How does a small protein hold a surface that offers several kinds of chemistry at once? The target is a gamma-glutamylcyclotransferase family protein from Planctomycetaceae. Its site sets greasy side chains beside arginines and acidic residues, with loops that expose backbone polar groups. A binder must cover the greasy parts without stranding the charges.

The binder here has 72 residues, with two helices joined by a loop. Each mutant is compared with the template, meaning the best design so far. All structures and effects here are computed, not measured: a structure prediction model scores the interface of each design, and the effects come from comparing those scores.

Target sequence: MNVQPTSVFVYGTLMRGDCRHRVLAGQAFLGEARTVSRYRMFDIGSYPGLVESDDGLRIEGEVYRVDKDCLRMLDQVEGVDHGLYARRRIHLEAPFATQPVEGYLYLRSTQGLKDCGKRWHGASRSETWAGGPPPAPPATM
Starting binder, the first template: SEEDEPLSPENEELLEDLMDHIREPAEHARRAQREEGAGEEPVEYTERDVRRARRELRRLLQRRARKMRRQQ

Predicted structure:
């Protein structure tokens, strides 16, 4: 376990407006963030997985400061004890470039999985309907 | 904790969503491993693992709820 406090970079279902964000309730939101170009993100199905890559992208996400109980919850949810993800230092651009920030790297194969690009699509801000336009009907079906 | 305070309905829903999520990750890993080659099994949660994870997550949610009430 890391010593407190811990800053964690999240890039998928834990982001604001996404389905598991409630795990971070009560924790300090430090800001939006972007990784250095050393990562790729893949669609695992209902959630993304981040991996290191020499030919990577700047992955968009959010940084939170979490207490030890929340960190234990995150490790459970991410299957750390079962080798699904590993919690590792993530290298971010400013303003988070000079502080240690950890995040969850996907440990299983990504062969055959869709590359998500720079941003997890399930975190669309329009899906929260908080002031956004209504969902567009499928026009090209 | 040995305190048996019930979770709020919202936290019960969250707990069940997290337990569903914990059980789901192996499906996609198994599919990817089969396509790459036979013989490697994904890591799965045993029944004991599931019970342990639920107990720990419930306890952590109870502690969080107590902390948040004190802040109000």
């Amino acid at each position: 376990m890391n010593v407190q406090p811990t800053s964690v970079f999240v890039y998928g279902t834990l982001m604001r407006g996404d389905c598991r964000h409630r795990v971070l309730a009560g924790q300090a939101f430090l800001g939006e963030a972007r990784t250095v170009s050393r990562y790729r993100m893949f669609d695992i199905g209902s959630y993304p997985g981040l991996v290191e890559s020499d030919d990577g992208l700047r992955i968009e996400g959010e940084v939170y400061r979490v207490d030890k109980d929340c960190l234990r919850m995150l490790d459970q949810v991410e299957g750390v004890d079962h080798g699904l993800y590993a919690r590792r230092r993530i290298h971010l651009e400013a303003p988070f470039a000079t502080q240690p920030v950890e995040g969850y790297l996907y440990l299983r194969s990504t062969q055959g999985l869709k590359d998500c690009g720079k941003r997890w699509h399930g975190a669309s801000r329009s899906e929260t309907w908080a002031g956004g336009p209504p969902p567009a009907p499928p026009a090209t079906m | 904790s040995e305190e048996d305070e019930p979770l709020s309905p919202e936290n019960e829903e969250l707990l069940e969503d997290l337990m569903d999520h914990i059980r789901e990750p192996a499906e996609h890993a198994r599919r990817a491993q089969r396509e790459e080659g036979a013989g490697e099994e994904p890591v799965e949660y045993t029944e004991r693992d599931v019970r342990r994870a639920r107990r720990e997550l419930r306890r952590l949610l109870q502690r969080r709820a107590r902390k948040m009430r004190r802040q109000q």

Mutant 1: Leu18, Val43, Glu44 and Leu60

What happens if Leu18→Tyr in helix 1, Val43→Ile and Glu44→Gln in the loop, and Leu60→Tyr in helix 2 are made together?

Prediction: the mutant is predicted to weaken binding, so the template stays. Leu18 rests on target Val23 and Val77; Tyr18 keeps both and adds Arg20. Leu60 covers target Asp69, Arg72 and Met73, whereas Tyr60 gives up Arg72 and hydrogen-bonds to Gln27 and the backbone of Val23. The binder also shifts, and His21 loses its contacts with Val77. Perhaps the larger, more polar tyrosines fit less easily here, but the four mutations are not separated.

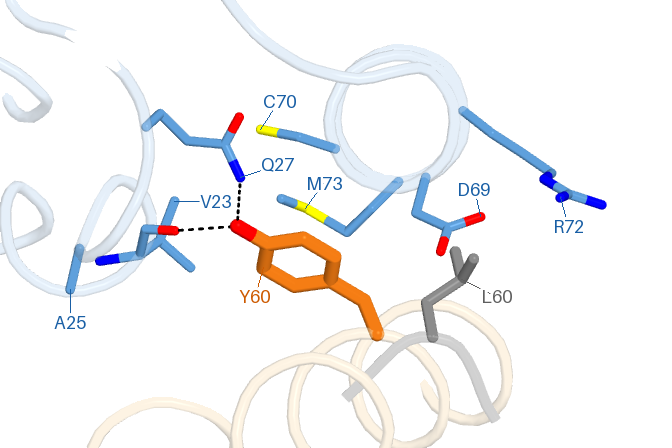
Leu60→Tyr, with the old side chain gray, the new one orange and target residues including Val23, Gln27, Asp69 and Met73 blue. Each close-up shows one of several predicted models, with close polar atoms joined by dashes; a bond that most other predictions lack is treated as absent in the text.

Mutant 2: Glu13, Glu36, Glu44 and Glu56

Four glutamates change: Glu13→Ser and Glu36→Arg in helix 1, Glu44→Lys in the loop, Glu56→Ile in helix 2. Does the interface notice?

Prediction: the set is predicted to be tolerated, with no real change, and the template stays. Glu13 and Ser13 both make only slight contact with target Arg22, and position 36 touches nothing steadily in either form. Lys44 hydrogen-bonds to target His82 through its own backbone. Ile56 settles against target Gln76, which Glu56 only grazed. Most of these positions lie at the margin of the interface, which may be why so much charge can change at little cost.

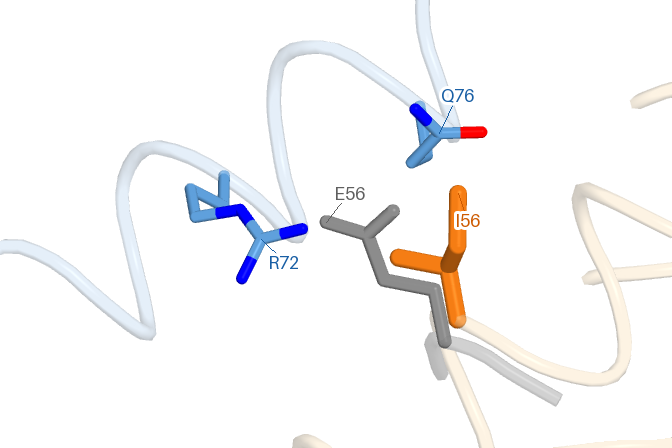
Glu56→Ile beside target Arg72 and Gln76.

Mutant 3: Leu18, Val43, Leu60 and Arg64

Now Leu18→Ile, Val43→Ile, Leu60→Phe and Arg64→His are combined. What follows?

Prediction: this mutant is predicted to bind much worse, and the template stays. Ile18 keeps target Val77 but loses Val23. Phe60 gives up Arg72 while meeting Cys70. Arg64 normally hydrogen-bonds to the backbone of target Arg22 and Val23; His64 reaches the backbone of Ala25 instead. The binder shifts, and Leu61 leaves Met73. The lost contacts are consistent with the large drop, though no single mutation can be blamed.

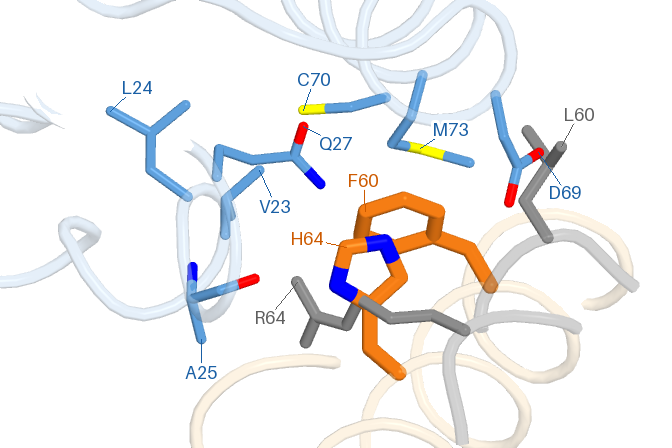
Leu60→Phe and Arg64→His near target Val23, Ala25, Asp69 and Met73.

Mutant 4: Glu27, Arg30, Tyr45 and Ala53

What do Glu27→Arg and Arg30→Gln in helix 1, Tyr45→Phe in the loop, and Ala53→Leu in helix 2 do together?

Prediction: the combination is computed to be neutral, so the template is kept. Glu27 and Arg30 make no steady contact, yet Arg27 reaches target Tyr47, Leu84 and the backbone of Val77, while Gln30 meets Tyr106 and Arg108. Phe45 stays against His82, and Leu53 covers Gln76. In exchange, His21 loses Val77 and Pro25 loses Leu84. The new contacts may simply pay for the old ones.

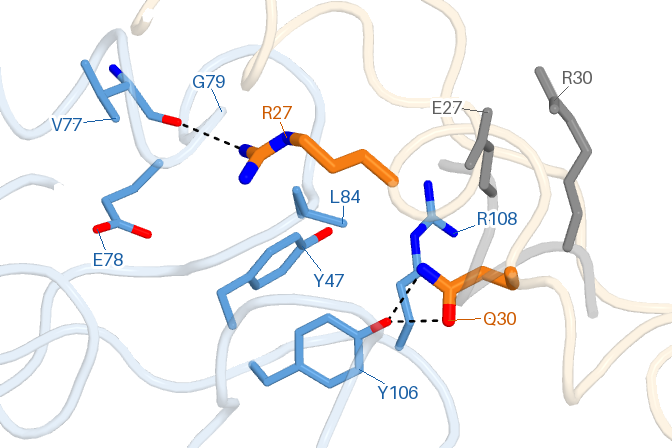
Glu27→Arg and Arg30→Gln near target Tyr47, Val77, Leu84, Tyr106 and Arg108, with the old binder laid onto the new pose.

Mutant 5: Leu14, His28, Glu36 and Tyr45

Suppose helix 1 takes Leu14→Ala, His28→Arg and Glu36→Lys, while the loop takes Tyr45→Phe. Better or worse?

Prediction: it is predicted to bind worse, and the template stays. Ala14 still touches target Arg22, as Leu14 does. Arg28 keeps His28's place against Ile44 and adds a hydrogen bond to that residue's backbone. Position 36 remains free of steady contact, and Phe45 stays on His82. One possible cost is alanine's smaller greasy surface at position 14, but the grouping leaves this unproven.

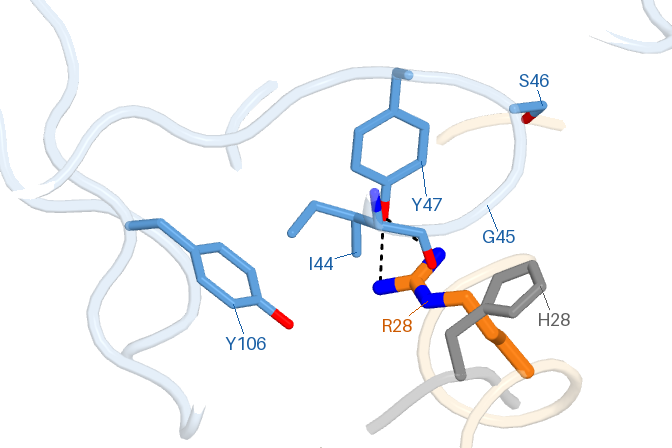
His28→Arg near target Ile44, Gly45, Ser46, Tyr47 and Tyr106.

Mutant 6: Arg64

What does a single mutation in helix 2, Arg64→Gly, do?

Prediction: it is predicted to weaken binding, and the template stays. Arg64 hydrogen-bonds to the backbone of target Arg22 and Val23. Glycine has no side chain to do this, and Gly64 makes no steady contact. The binder shifts, and new contacts appear elsewhere, including Leu14 on Val23, yet they do not make up the difference. Because this mutation stands alone, the loss can be assigned to it.

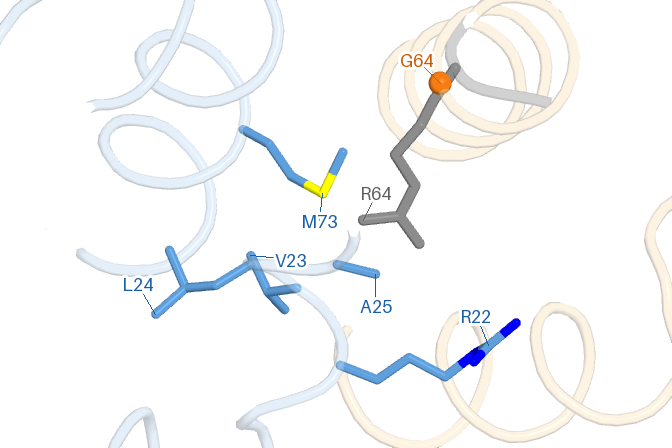
Arg64→Gly near target Arg22, Val23, Leu24, Ala25 and Met73.

Mutant 7: Leu14, Leu18, Glu56 and Leu60

How does the template respond to Leu14→Ala, Leu18→Phe, Glu56→Arg and Leu60→Met?

Prediction: the set is computed to be strongly unfavorable, and the template stays. Ala14 still meets target Arg22, and Phe18 still covers Val23 and Val77. Arg56 gains a hydrogen bond to Gln76. Met60, however, no longer touches Asp69, and the neighboring Arg63 loses its salt bridge with that same residue. Losing this charge pair may contribute, alongside the smaller side chain at position 14.

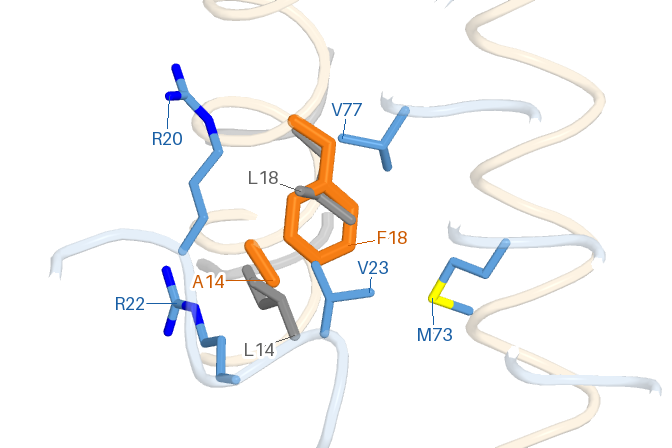
Leu14→Ala and Leu18→Phe near target Arg20, Arg22, Val23, Met73 and Val77.

Mutant 8: Glu13, Leu14, Glu24 and Leu57

Can the interface take Glu13→Pro, Leu14→Phe and Glu24→Leu in helix 1 with Leu57→Tyr in helix 2?

Prediction: the mutant is predicted to be severely damaging, and the template stays. Yet Phe14 adds target Val23 to Arg22, and Tyr57 adds Val77 to Met73 and Gln76. Pro13 and Leu24 lose only faint contacts, while Leu18 gives up Val77. These contacts do not explain so large a loss.

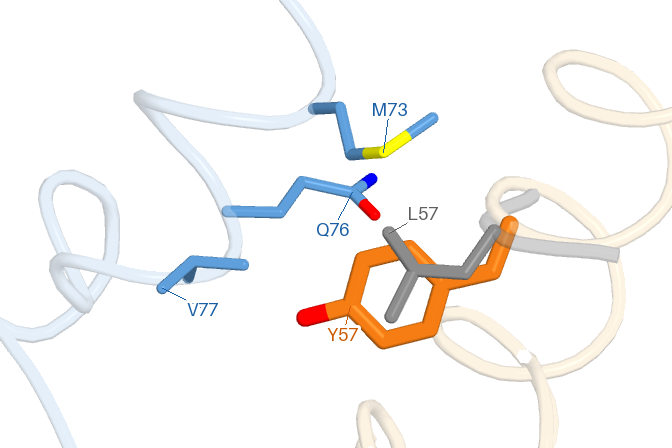
Leu57→Tyr against target Met73, Gln76 and Val77.

Mutant 9: Pro25

What does Pro25→Met, alone in helix 1, change?

Prediction: it is predicted to strengthen binding, and this mutant becomes the template. Pro25 touches only target Leu84; Met25 covers Tyr47, Glu78 and Leu84. His21 gives up its contacts with Val77, while Glu40 gains Ser109. A longer greasy side chain probably suits this patch better than compact proline.

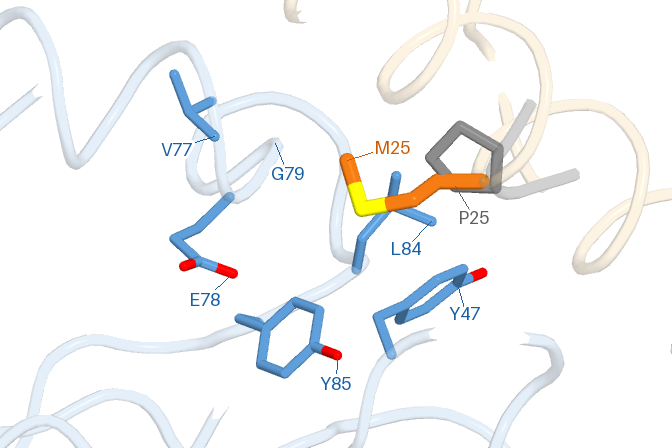
Pro25→Met near target Tyr47, Glu78 and Leu84.

Mutant 10: Ala26, Ala32, Glu41 and Glu56

On the Met25 template, what do Ala26→Val and Ala32→Arg in helix 1, Glu41→Lys in the loop, and Glu56→Arg in helix 2 achieve?

Prediction: together they are predicted to be advantageous, and this mutant is the new template. Ala32 makes no steady contact, whereas Arg32 hydrogen-bonds to the backbone of target Ser109 and Gln111 and rests on Leu113. Arg56 hydrogen-bonds to Gln76, where Glu56 only packed. Val26 barely meets Leu84, and Lys41 keeps the backbone hydrogen bond to Arg108. Arg32's long, polar reach is a likely contributor, but the benefit belongs to the group.

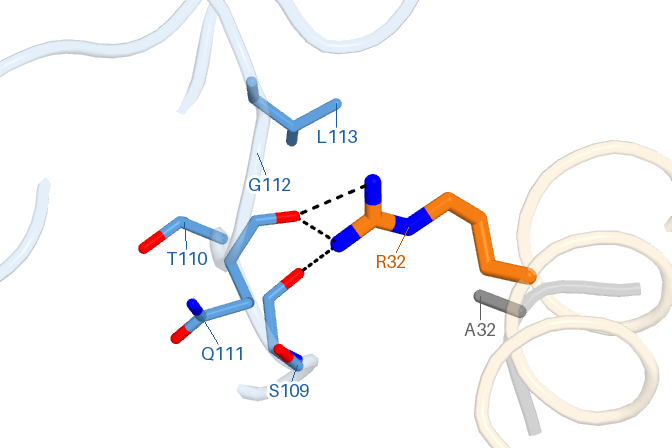
Ala32→Arg near target Ser109, Gln111 and Leu113.

Mutant 11: Glu13, Leu14, Leu18 and Met25

What if helix 1 takes Glu13→Asp, Leu14→Tyr, Leu18→Tyr and Met25→Lys?

Prediction: the mutant is predicted to bind worse, and the template stays. Lys25 forms a salt bridge with target Glu78 and reaches the backbone of Val77, but loses Leu84. Tyr14 stays on Arg22, while Tyr18 drops Arg20. Replacing greasy surface with charge at position 25 may cost more than the salt bridge returns, though three other mutations share the result.

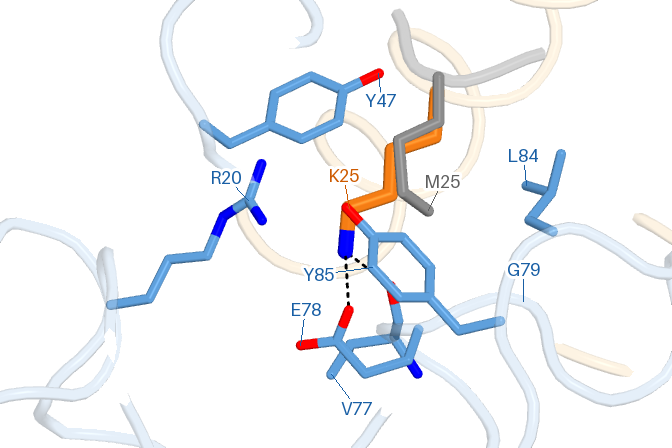
Met25→Lys near target Tyr47, Val77, Glu78, Leu84 and Tyr85.

Mutant 12: Glu10, Leu18, Glu24 and Lys67

How do Glu10→Asn, Leu18→Ile and Glu24→Arg in helix 1 combine with Lys67→Glu in helix 2?

Prediction: the set is predicted to be tolerated, with binding about level, and the template stays. Ile18 keeps target Val23 and Val77 but loses Arg20. Arg24 sits near Arg20, a like charge, and Glu67 gives up salt bridges with Asp67 and Asp69. Arg56 does gain one with Asp81, which might offset part of the cost; the contacts do not fully explain the balance.

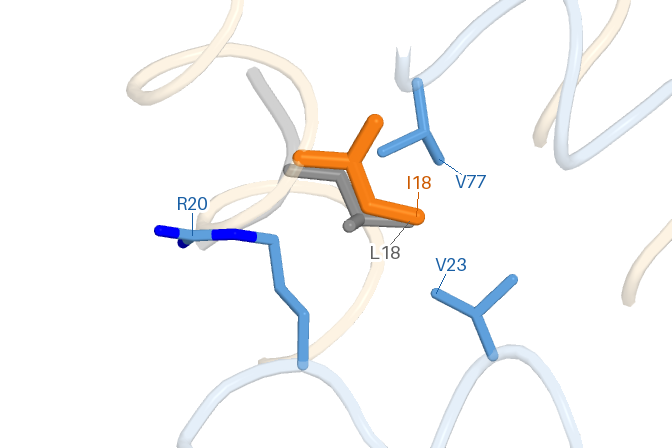
Leu18→Ile near target Arg20, Val23 and Val77.

Mutant 13: Glu24

Does Glu24→Ala, made alone in helix 1, matter?

Prediction: it is computed to be neutral, and the template stays. Glu24 only brushes target Gly45 and Tyr47, and Ala24 still brushes Tyr47. With so little contact to lose, a small side chain appears to serve as well.

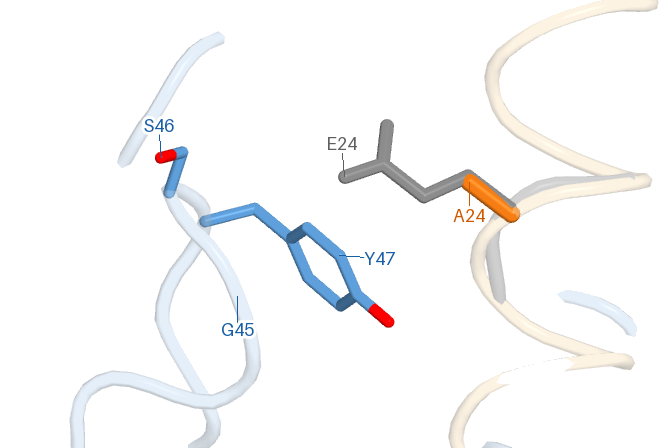
Glu24→Ala near target Gly45, Ser46 and Tyr47.

Mutant 14: Glu44

And Glu44→Ser, alone in the loop?

Prediction: binding is predicted to be essentially unchanged, and the template stays. The binder's backbone at position 44 hydrogen-bonds to target His82 in both versions, so the contact that matters here likely does not depend on the side chain.

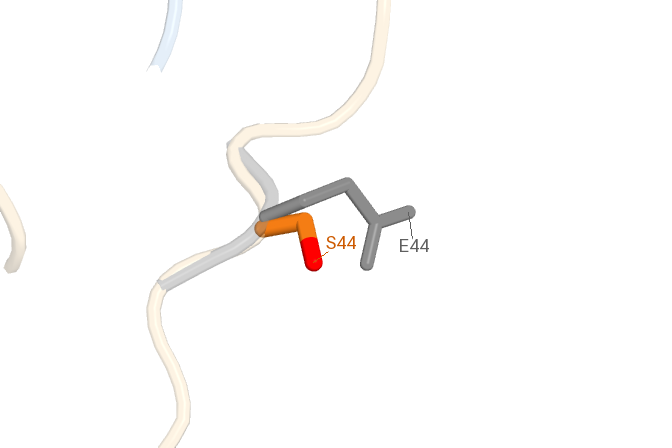
Glu44→Ser, with no target residue close enough to be drawn.

Mutant 15: Lys41

What does Lys41→Tyr do at the start of that loop region?

Prediction: the swap is predicted to be tolerated, without clear benefit or harm, and the template stays. Lys41 and Tyr41 both hydrogen-bond to target Arg108 through their backbone, which probably makes the side chain's identity secondary.

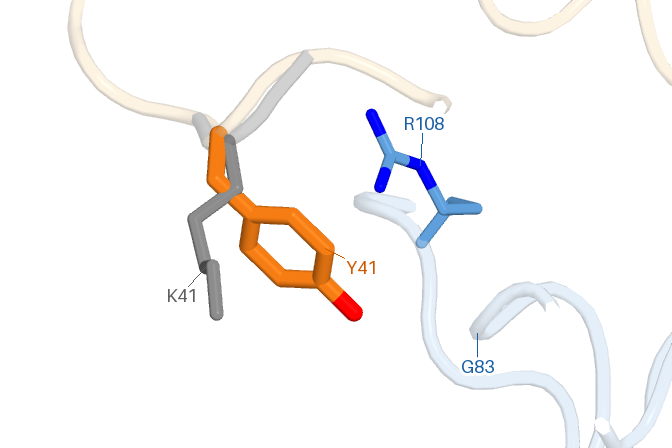
Lys41→Tyr near target Gly83 and Arg108.

Mutant 16: His28

Finally for helix 1, what does His28→Val do alone?

Prediction: it is predicted to bind about equally well, and the template stays. His28 packs on target Ile44 and hydrogen-bonds to its backbone; Val28 only grazes Ile44 and Tyr47. Glu24 gains a hydrogen bond to Ser46, which may offset the loss.

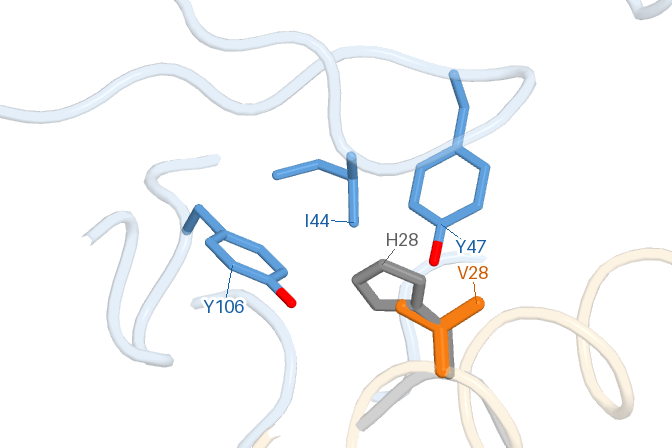
His28→Val near target Ile44, Tyr47 and Tyr106.

The final design

The best design is mutant 10, carrying Pro25→Met, Ala26→Val, Ala32→Arg, Glu41→Lys and Glu56→Arg. It is predicted to bind far better than the starting binder.

Final design: SEEDEPLSPENEELLEDLMDHIREMVEHARRRQREEGAGEKPVEYTERDVRRARRRLRRLLQRRARKMRRQQ

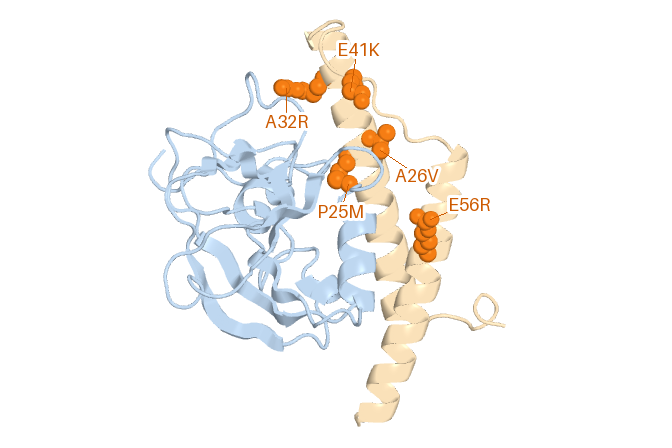
The whole final complex, with the target pale blue, the binder pale orange and the side chains that differ from the start shown as orange spheres.

What this target wants from a binder

The predictions favor a greasy core flanked by well-placed charge. Leu57, Leu60 and Leu61 cover target Met73 and its neighbors, while Leu14 and Leu18 meet Arg22, Val23 and Val77. Replacements at 14, 57 and 60 appear only in mutants that lose, always in company, so keeping leucine is the cautious choice rather than a proven need. At 18, isoleucine is tolerated in one group but not in another.

Position 25 has the clearest preference: a long, greasy methionine over proline, while lysine there appears only in a losing group. Arg64 should stay, since glycine alone weakens predicted binding. Arginine at 32 looks promising for the loop around Ser109 to Leu113, and arginine at 56 can reach Gln76, but neither has been tested alone.

Positions 24, 28, 41 and 44 leave room for change, as each accepts a single mutation. That freedom has limits: it covers the side chains tried alone, not every alternative. What the predictions advise against is stripping away Arg64's polar contacts, or altering several of the core leucines at once.